The target is UPF0102 protein COA81_06160, from Alphaproteobacteria. Its binding site takes in one face of a helix, the loop that follows it and the strand that the loop leads into, along with a few residues from elsewhere in the chain. The binder is a nanobody of 124 residues.

Target sequence: MNDAAQIKKKRAYLWGQGAEWLCMCFLIFKGYRILARRYRCKSGEIDLVARKGSVLCFIEVKARQTKQAALEAVSFRQKSRISRSAEWYMARNGHDRGDISCRFDVMAVEPWAWPTHVKDAWQTDVRK

Starting nanobody sequence: EVQLVESGGGLVQPGGSLTLSCAASGFISNILFEAWYRQAPGKKRELVAGIYSDGIRMYMDSVKGRFTISRDNAKNSVYLQMNSLRAEDTAVYYCATYYGDDSSSYSIEIYRLWGQGTLVTVSS

Co-folded model of the target and the binder:
């Protein structure tokens, strides 16, 4: 009987969903407009797309036991996938604007704490 | 000022093929993404295909399997090979280049160059 393992999986899944909702609420209170949630394309997925003023933010949400663990959980491969997905998002949804300021953020969610918003956590490498 | 110039448009029968090209008049640093868009009469401009700076290609579902985007860095050019053309592919096709500038301490500025367009008509 592995009811404990299934409960643990379900609790982790719900905690992840709750973390994203908490981050959305936090961002709205800070004056952001949420443009997309769990944006998916073939190159990857972006947890949240938000805008404040002229800046378009592509946000990865990490729910971990500590802030440090959350920051360390964003791998190079994940940063690449998010960056590609952001470029596709901008091409598909932002082409009717002129210039676009964009930023890649991490939001770290620790238990029993407000999210930590790490702005400009990485930049896209565009030269080969 | 760098300009993008499309060519290769024309009249073609259904099932036919065309190759569009987009040449840049000069060097563009920090290219993130290059793309083809199209705009049919009375419709909004829509993304068709894109190619990332590292050569990975992506397509909208409506053209996947029929269109191929490619890049020739030596000629400073991007191409769209269009096969199995249909009447609904009739549109003005535009190329676009997205490039970045990281002069801001908080964000990357993304700029976009547009070509002037080339007409593709698919008609019997």
């Amino acid at each position: 009987m592995n009811d404990a393992a299934q409960i643990k999986k379900k609790r982790a899944y719900l905690w992840g969903q709750g973390a994203e909702w908490l981050c959305m609420c936090f961002l709205i209170f800070k004056g952001y407009r949420i443009l997309a949630r769990r944006y998916r394309c073939k190159s990857g997925e972006i947890d949240l797309v938000a805008r404040k003023g002229s800046v378009l933010c592509f946000i990865e949400v990490k729910a971990r036991q500590t802030k440090q663990a959350a920051l360390e959980a964003v791998s190079f491969r994940q940063k690449s996938r998010i960056s590609r997905s952001a470029e596709w998002y901008m091409a598909r949804n932002g082409h009717d604007r002129g210039d676009i300021s964009c930023r890649f953020d991490v939001m770290a969610v620790e238990p029993w704490a407000w999210p930590t918003h790490v702005k400009d956590a990485w930049q896209t490498d565009v030269r080969k | 000022e760098v300009q993008l110039v499309e060519s290769g448009g024309g009249l073609v029968q259904p099932g036919g093929s065309l190759t569009l090209s987009c040449a840049a008049s000069g060097f563009i640093s920090n290219i993130l993404f290059e793309a083809w868009y199209r705009q049919a009469p009375g419709k909004k401009r829509e993304l068709v295909a894109g190619i990332y700076s590292d050569g990975i290609r992506m397509y909208m579902d409506s053209v996947k399997g029929r269109f191929t985007i490619s890049r020739d860095n030596a000629k400073n050019s991007v191409y769209l090979q269009m096969n199995s053309l249909r009447a609904e592919d009739t549109a003005v096709y535009y190329c676009a280049t997205y490039y970045g500038d990281d002069s801001s301490s908080y964000s990357i500025e993304i700029y976009r160059l547009w070509g002037q367009g080339t007409l593709v008509t698919v008609s019997s």

Numbering runs sequentially along each chain and follows no antibody scheme. Every structure and binding outcome here is a computed prediction, with no measurement behind it.

In the starting design, the nanobody's CDR2 surrounds R84 on the target helix, while its F33 and L47 lie against target W88 and A91. Its CDR3 runs along the target strand and reaches the loop around target H95. Each trial starts from the best design so far, and swaps are carried forward only when the variant ranks above that design.

Trial 1 makes the swap R112L, in CDR3. The predicted change in binding is a decrease. Binder R112 rests against target H95 and hydrogen bonds to the backbone of target G94, H95 and R97. Arginine suits such a loop because its long side chain ends in donors that can reach exposed carbonyls. The variant has no reliable modelled placement, but leucine cannot make these bonds, and that is the likely cost. R112 stays.

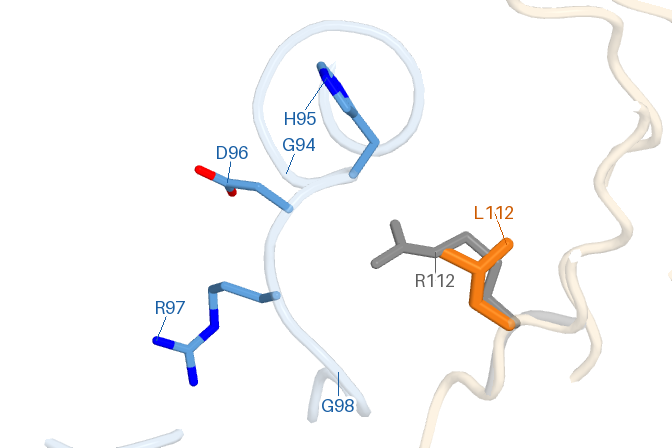
R112L beside the target loop from G94 to G98, with the old side chain in gray, the new one in orange and target residues in blue. In every panel, a dashed line is a polar contact in that particular model; the description keeps to bonds found in a majority of the models.

Trial 2 combines I110L and Y111N, both in CDR3. For this variant, the predicted affinity declines sharply. Binder I110 nestles among target M90, I100 and C102 and pairs its backbone with that of I100, while binder Y111 lies against target D99. The new contacts cannot be modelled with confidence. Leucine is as hydrophobic as isoleucine but branches at a different carbon, and asparagine offers much less surface than tyrosine. Either swap could be responsible, and both are dropped.

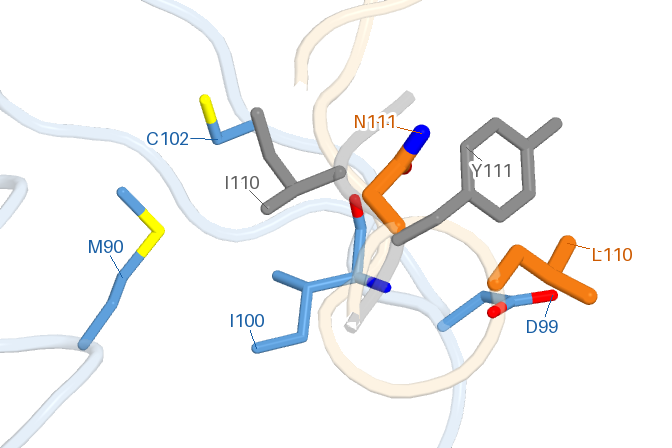
I110L and Y111N with target M90, D99, I100 and C102.

Trial 3 tries R112Y. The affinity it is predicted to confer trails far behind that of the best design so far, and the bound position is uncertain. Tyrosine could in principle lie against target H95, but its hydroxyl is a poor substitute for the arginine's spread of backbone hydrogen bonds. Together with the leucine result, this suggests that the target loop needs well-placed donors more than bulk.

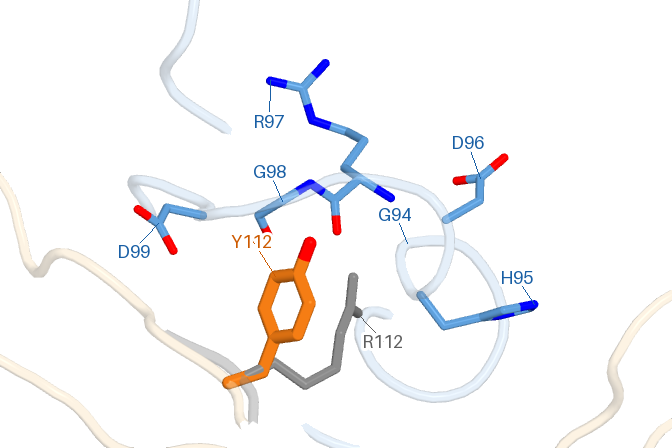
R112Y beside the target loop from G94 to D99.

Trial 4 pairs D54S with M58Q, in CDR2. Together they seem to diminish the modelled affinity greatly. Binder D54 forms a salt bridge with target R84, and binder M58 fits against target C41, K42, S43 and W88. Serine gives up the negative charge, and glutamine puts a polar amide in place of a nonpolar tip. Both are plausible losses, but no dependable complex emerges and the trial cannot separate them.

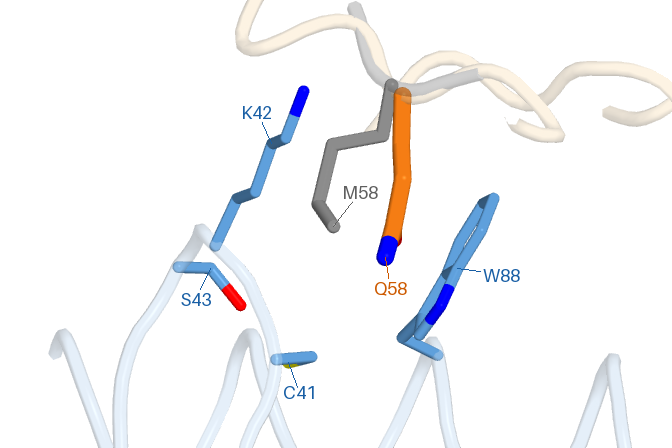
M58Q with target C41, K42, S43 and W88.

Trial 5 introduces Y98I, near the start of CDR3. For the binder carrying it, predicted association with the target is strongly disfavored relative to the best design so far. Binder Y98 covers A91 on the target helix. Because alanine barely protrudes, a partner has to reach toward it, and the shorter isoleucine may fall short. This is an inference, since the variant cannot be placed securely. The starting design remains the best so far.

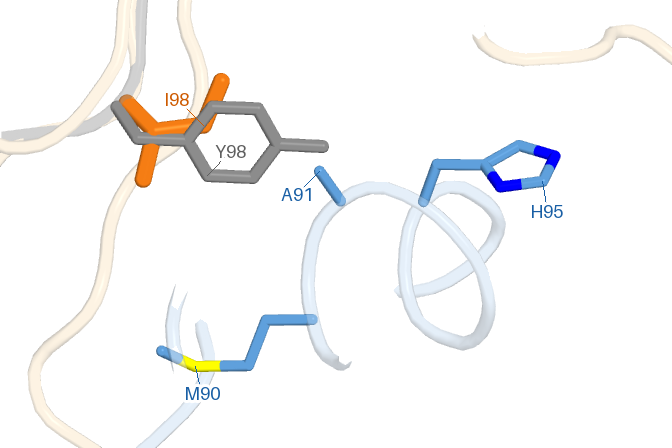
Y98I with target M90, A91 and H95.

Trial 6 combines Y52H in CDR2 with Y106S in CDR3. What this pair does to predicted binding is improve it. Binder Y52 lies against target R84 and E87 and hydrogen bonds to the R84 backbone. The histidine keeps the packing against R84 and hydrogen bonds to E87 instead. At binder position 106, tyrosine and serine alike only graze target R103 and D120. The visible change is thus at position 52, although neither swap is tested alone. Both are carried forward.

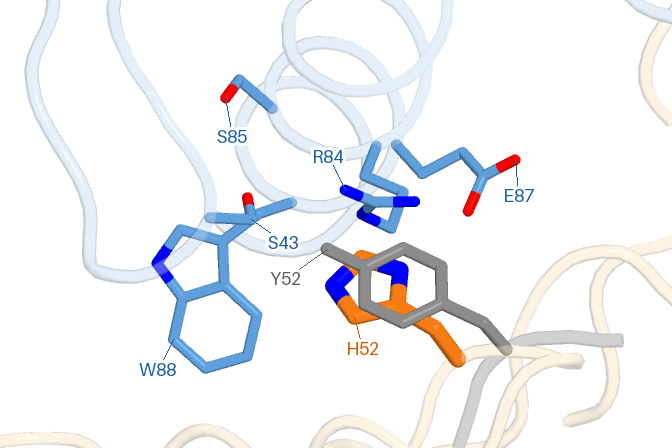
Y52H with target S43, R84, S85, E87 and W88.

Trial 7 makes the swaps M58Y in CDR2 and S107D in CDR3. The predicted change in binding is a large decrease, with no trustworthy arrangement of the complex. Binder M58 lies against target C41, K42 and W88, where a rigid ring may fit less readily than a flexible chain. Binder S107 only brushes target S101 and C102, but aspartate would add a charge beside that strand. The blame cannot be divided, and neither swap is kept.

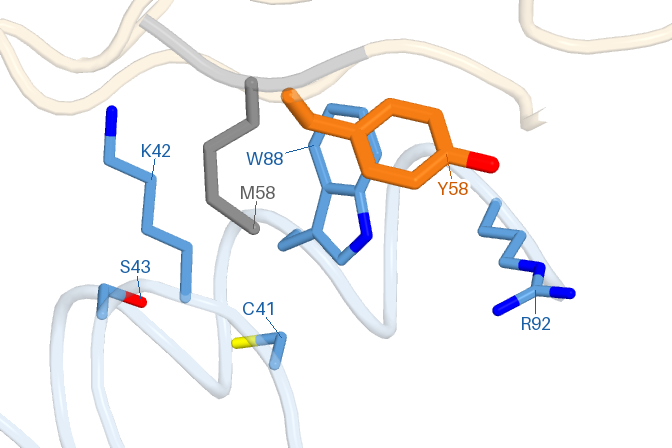
M58Y with target C41, K42, S43, W88 and R92.

Trial 8 puts D54Y and M58W into CDR2. For this variant, the computed affinity declines steeply. Tyrosine cannot keep the salt bridge to target R84, and tryptophan may crowd the space that methionine fills between target K42 and W88. The new contacts are unresolved. As in trial 4, the two positions change together, so the share of each is unknown.

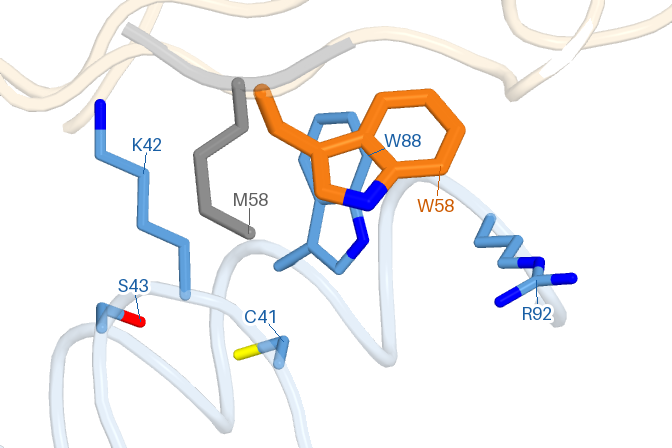
M58W with target C41, K42, S43, W88 and R92.

Trial 9 joins L32V in CDR1 with I110F in CDR3. The expected affinity of the pair falls far short of that of the best design so far. In that design, binder L32 touches target V126, and binder I110 sits among target M90, I100 and C102. Valine shortens the first side chain and phenylalanine enlarges the second, so a lost contact and overcrowding are both possible. The modelled complex is too uncertain to decide between them.

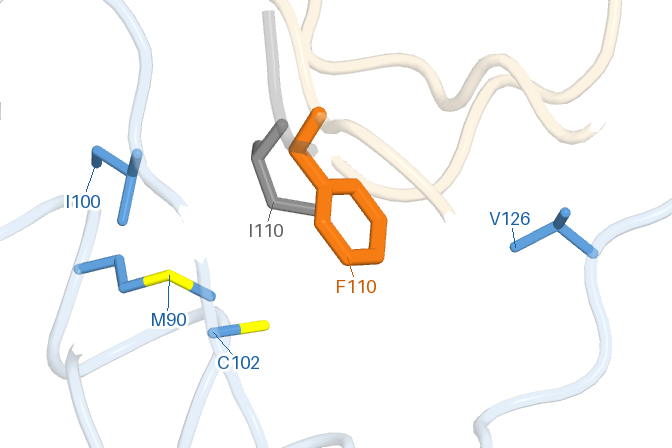
I110F with target M90, I100, C102 and V126.

Trial 10 tests I110F alone. The swap seems to diminish predicted affinity greatly, again leaving no convincing bound position. It is therefore enough to account for the previous result, and the effect of L32V stays unknown. The hydrophobic patch formed by target M90, I100 and C102 appears selective about shape. A ring too large for it could also disturb the backbone pairing between CDR3 and the target strand.

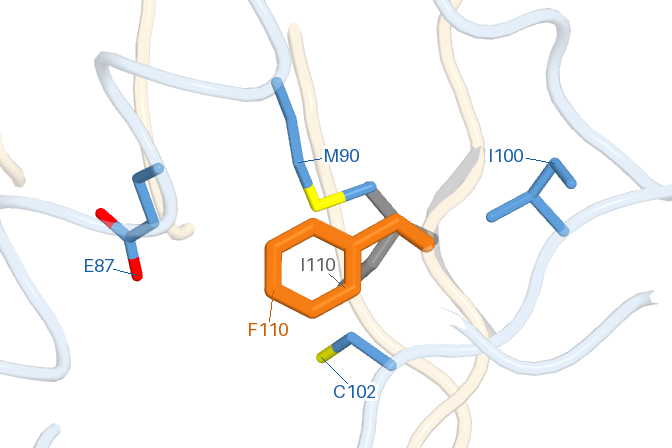
I110F with target E87, M90, I100 and C102.

Trial 11 introduces H52F, in CDR2. For the binder carrying it, predicted association is favored over the best design so far. Histidine contacts target R84 and hydrogen bonds to target E87. Phenylalanine gives up that bond but lies against R84, E87 and now target W88 as well. This stretch of helix apparently rewards broad nonpolar contact more than the hydrogen bond, a reminder that charged residues also have carbon stems to pack against. F52 is carried forward alongside S106.

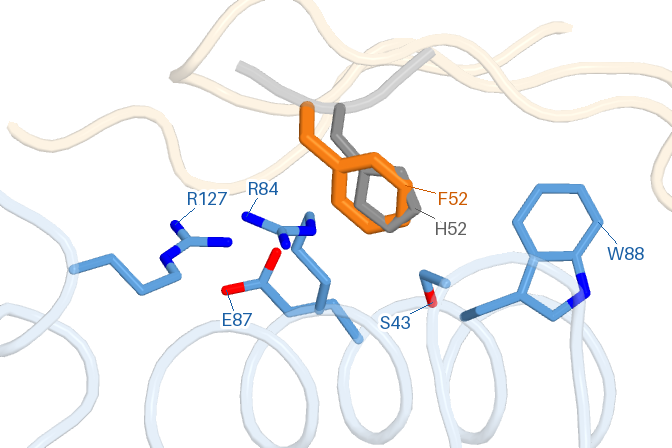
H52F with target S43, R84, E87, W88 and R127.

Trial 12 combines F52K and I56Q, both in CDR2. Their modelled effect on binding is to reduce it severely. Binder F52 and I56 both press against target R84, with F52 also covering target E87 and W88. The variant finds no clear placement. Lysine removes the ring and would bring a positive charge near R84, while glutamine makes a nonpolar contact polar. Either may contribute, and both are discarded.

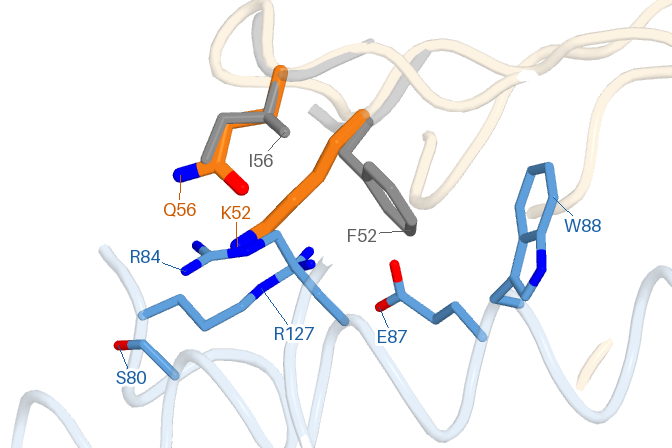
F52K and I56Q with target S80, R84, E87, W88 and R127.

Trial 13 makes the single swap M58S. The computed change in binding is a large decrease. The variant's contacts cannot be established, but serine is probably too short and polar to span target C41, K42, S43 and W88 as methionine does. This result shows that binder position 58 matters by itself. It also fits the paired trials with glutamine, tyrosine and tryptophan, which together suggest a preference for a flexible nonpolar chain of moderate size.

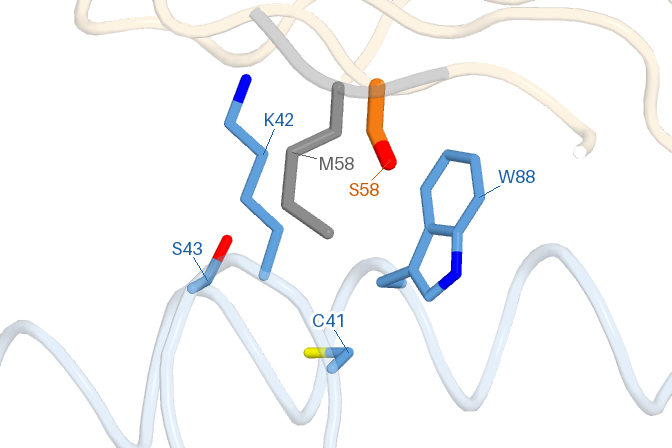
M58S with target C41, K42, S43 and W88.

Trial 14 tries L32Y, in CDR1. For this variant, the predicted affinity declines sharply, and its position on the target is in doubt. In the best design so far, binder L32 only skims target E87, T124 and R127, so lost contacts do little to explain the result. The larger tyrosine might crowd the edge of the interface or alter the shape of CDR1. L32 stays.

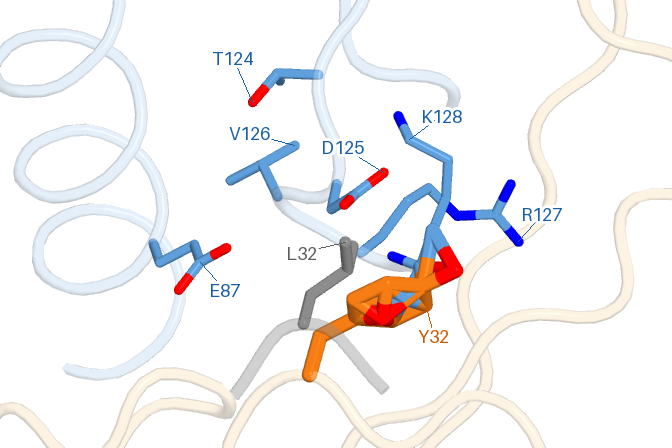
L32Y with target E87 and the stretch from T124 to K128.

Trial 15 introduces S106I, in CDR3. Its predicted affinity trails that of the best design so far by a wide margin. Serine lightly touches target R103 and D120, whereas isoleucine holds no lasting contact with the target. The binder also shifts, and contacts disappear elsewhere: binder M58 leaves target S43, binder I108 leaves target T124, and binder R112 loses its hydrogen bond to the backbone of target H95. One possibility is that the branched side chain changes how CDR3 bends, with effects across the interface. S106 stays.

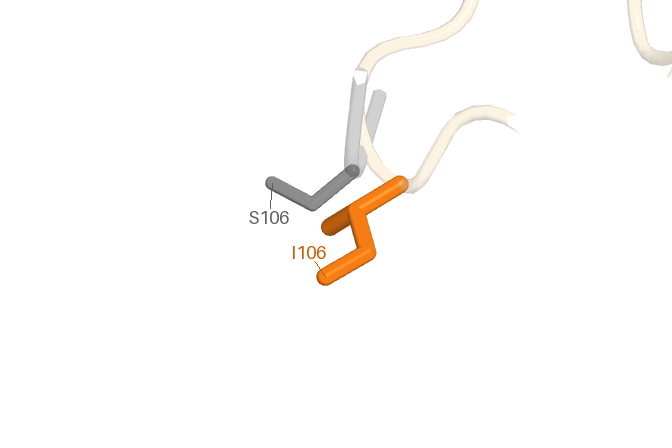
S106I, with the earlier binder laid onto the variant's position and no target residue near enough to draw.

Trial 16 makes the swap R57T, in CDR2. It seems to enhance the predicted affinity. Neither arginine nor threonine keeps a stable contact with the target, so the contacts do not explain the gain. Position 57 lies between binder I56 and M58, which do touch the target, and an indirect effect on them is conceivable. T57 is kept.

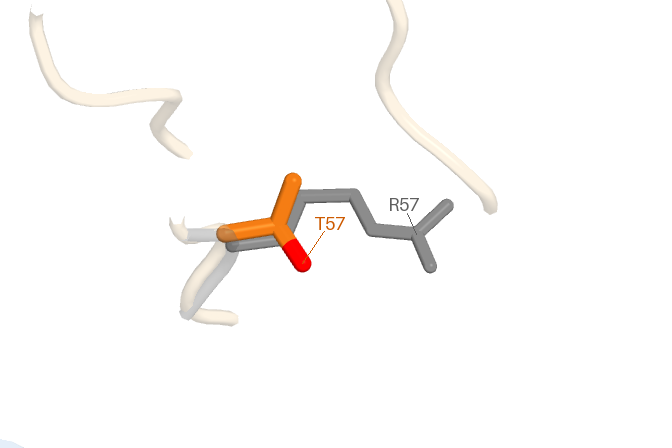
R57T, with no target residue near enough to draw.

The best design overall is this variant, which differs from the start by Y52F, R57T and Y106S. Its predicted binding ranks far above that of the starting design, although confidence in the modelled interface is moderate.

Final nanobody sequence: EVQLVESGGGLVQPGGSLTLSCAASGFISNILFEAWYRQAPGKKRELVAGIFSDGITMYMDSVKGRFTISRDNAKNSVYLQMNSLRAEDTAVYYCATYYGDDSSSSSIEIYRLWGQGTLVTVSS

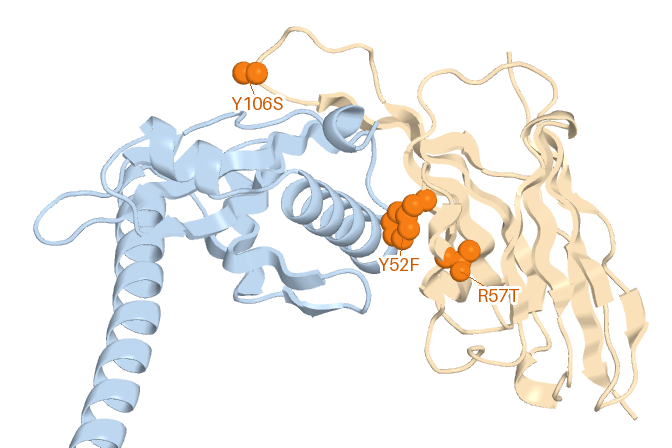
The whole final complex, with the target in pale blue, the binder in pale orange and the side chains from Y52F, R57T and Y106S as orange spheres.

Against the target helix, the predictions favor broad nonpolar cover. They prefer phenylalanine at binder position 52, across target R84, E87 and W88, methionine at 58, between target W88 and the segment from C41 to S43, and tyrosine over isoleucine at 98, against target A91. Binder F33, Y37, L47 and M60 add to this surface but are untested. An acid at binder position 54 and a nonpolar chain at 56 suit target R84, though the evidence for both comes from paired swaps.

Along the target strand and loop, the predictions favor keeping the backbone pairing made by binder I108 and I110. They also favor isoleucine at 110 to fit target M90, I100 and C102, and arginine at 112 to donate hydrogen bonds to the loop backbone around target H95. At the margins, the favored binder has leucine at 32, threonine at 57 and serine at 106.

The binder swaps to avoid, by these predictions, are those that trade arginine at 112 for leucine or tyrosine, put phenylalanine at 110, or shrink 58 to serine or 98 to isoleucine. Rings at 58 and lysine at 52 are suspect as well. Tyrosine at 32 and isoleucine at 106 also fare very poorly, so a position with little target contact should not be assumed free to change.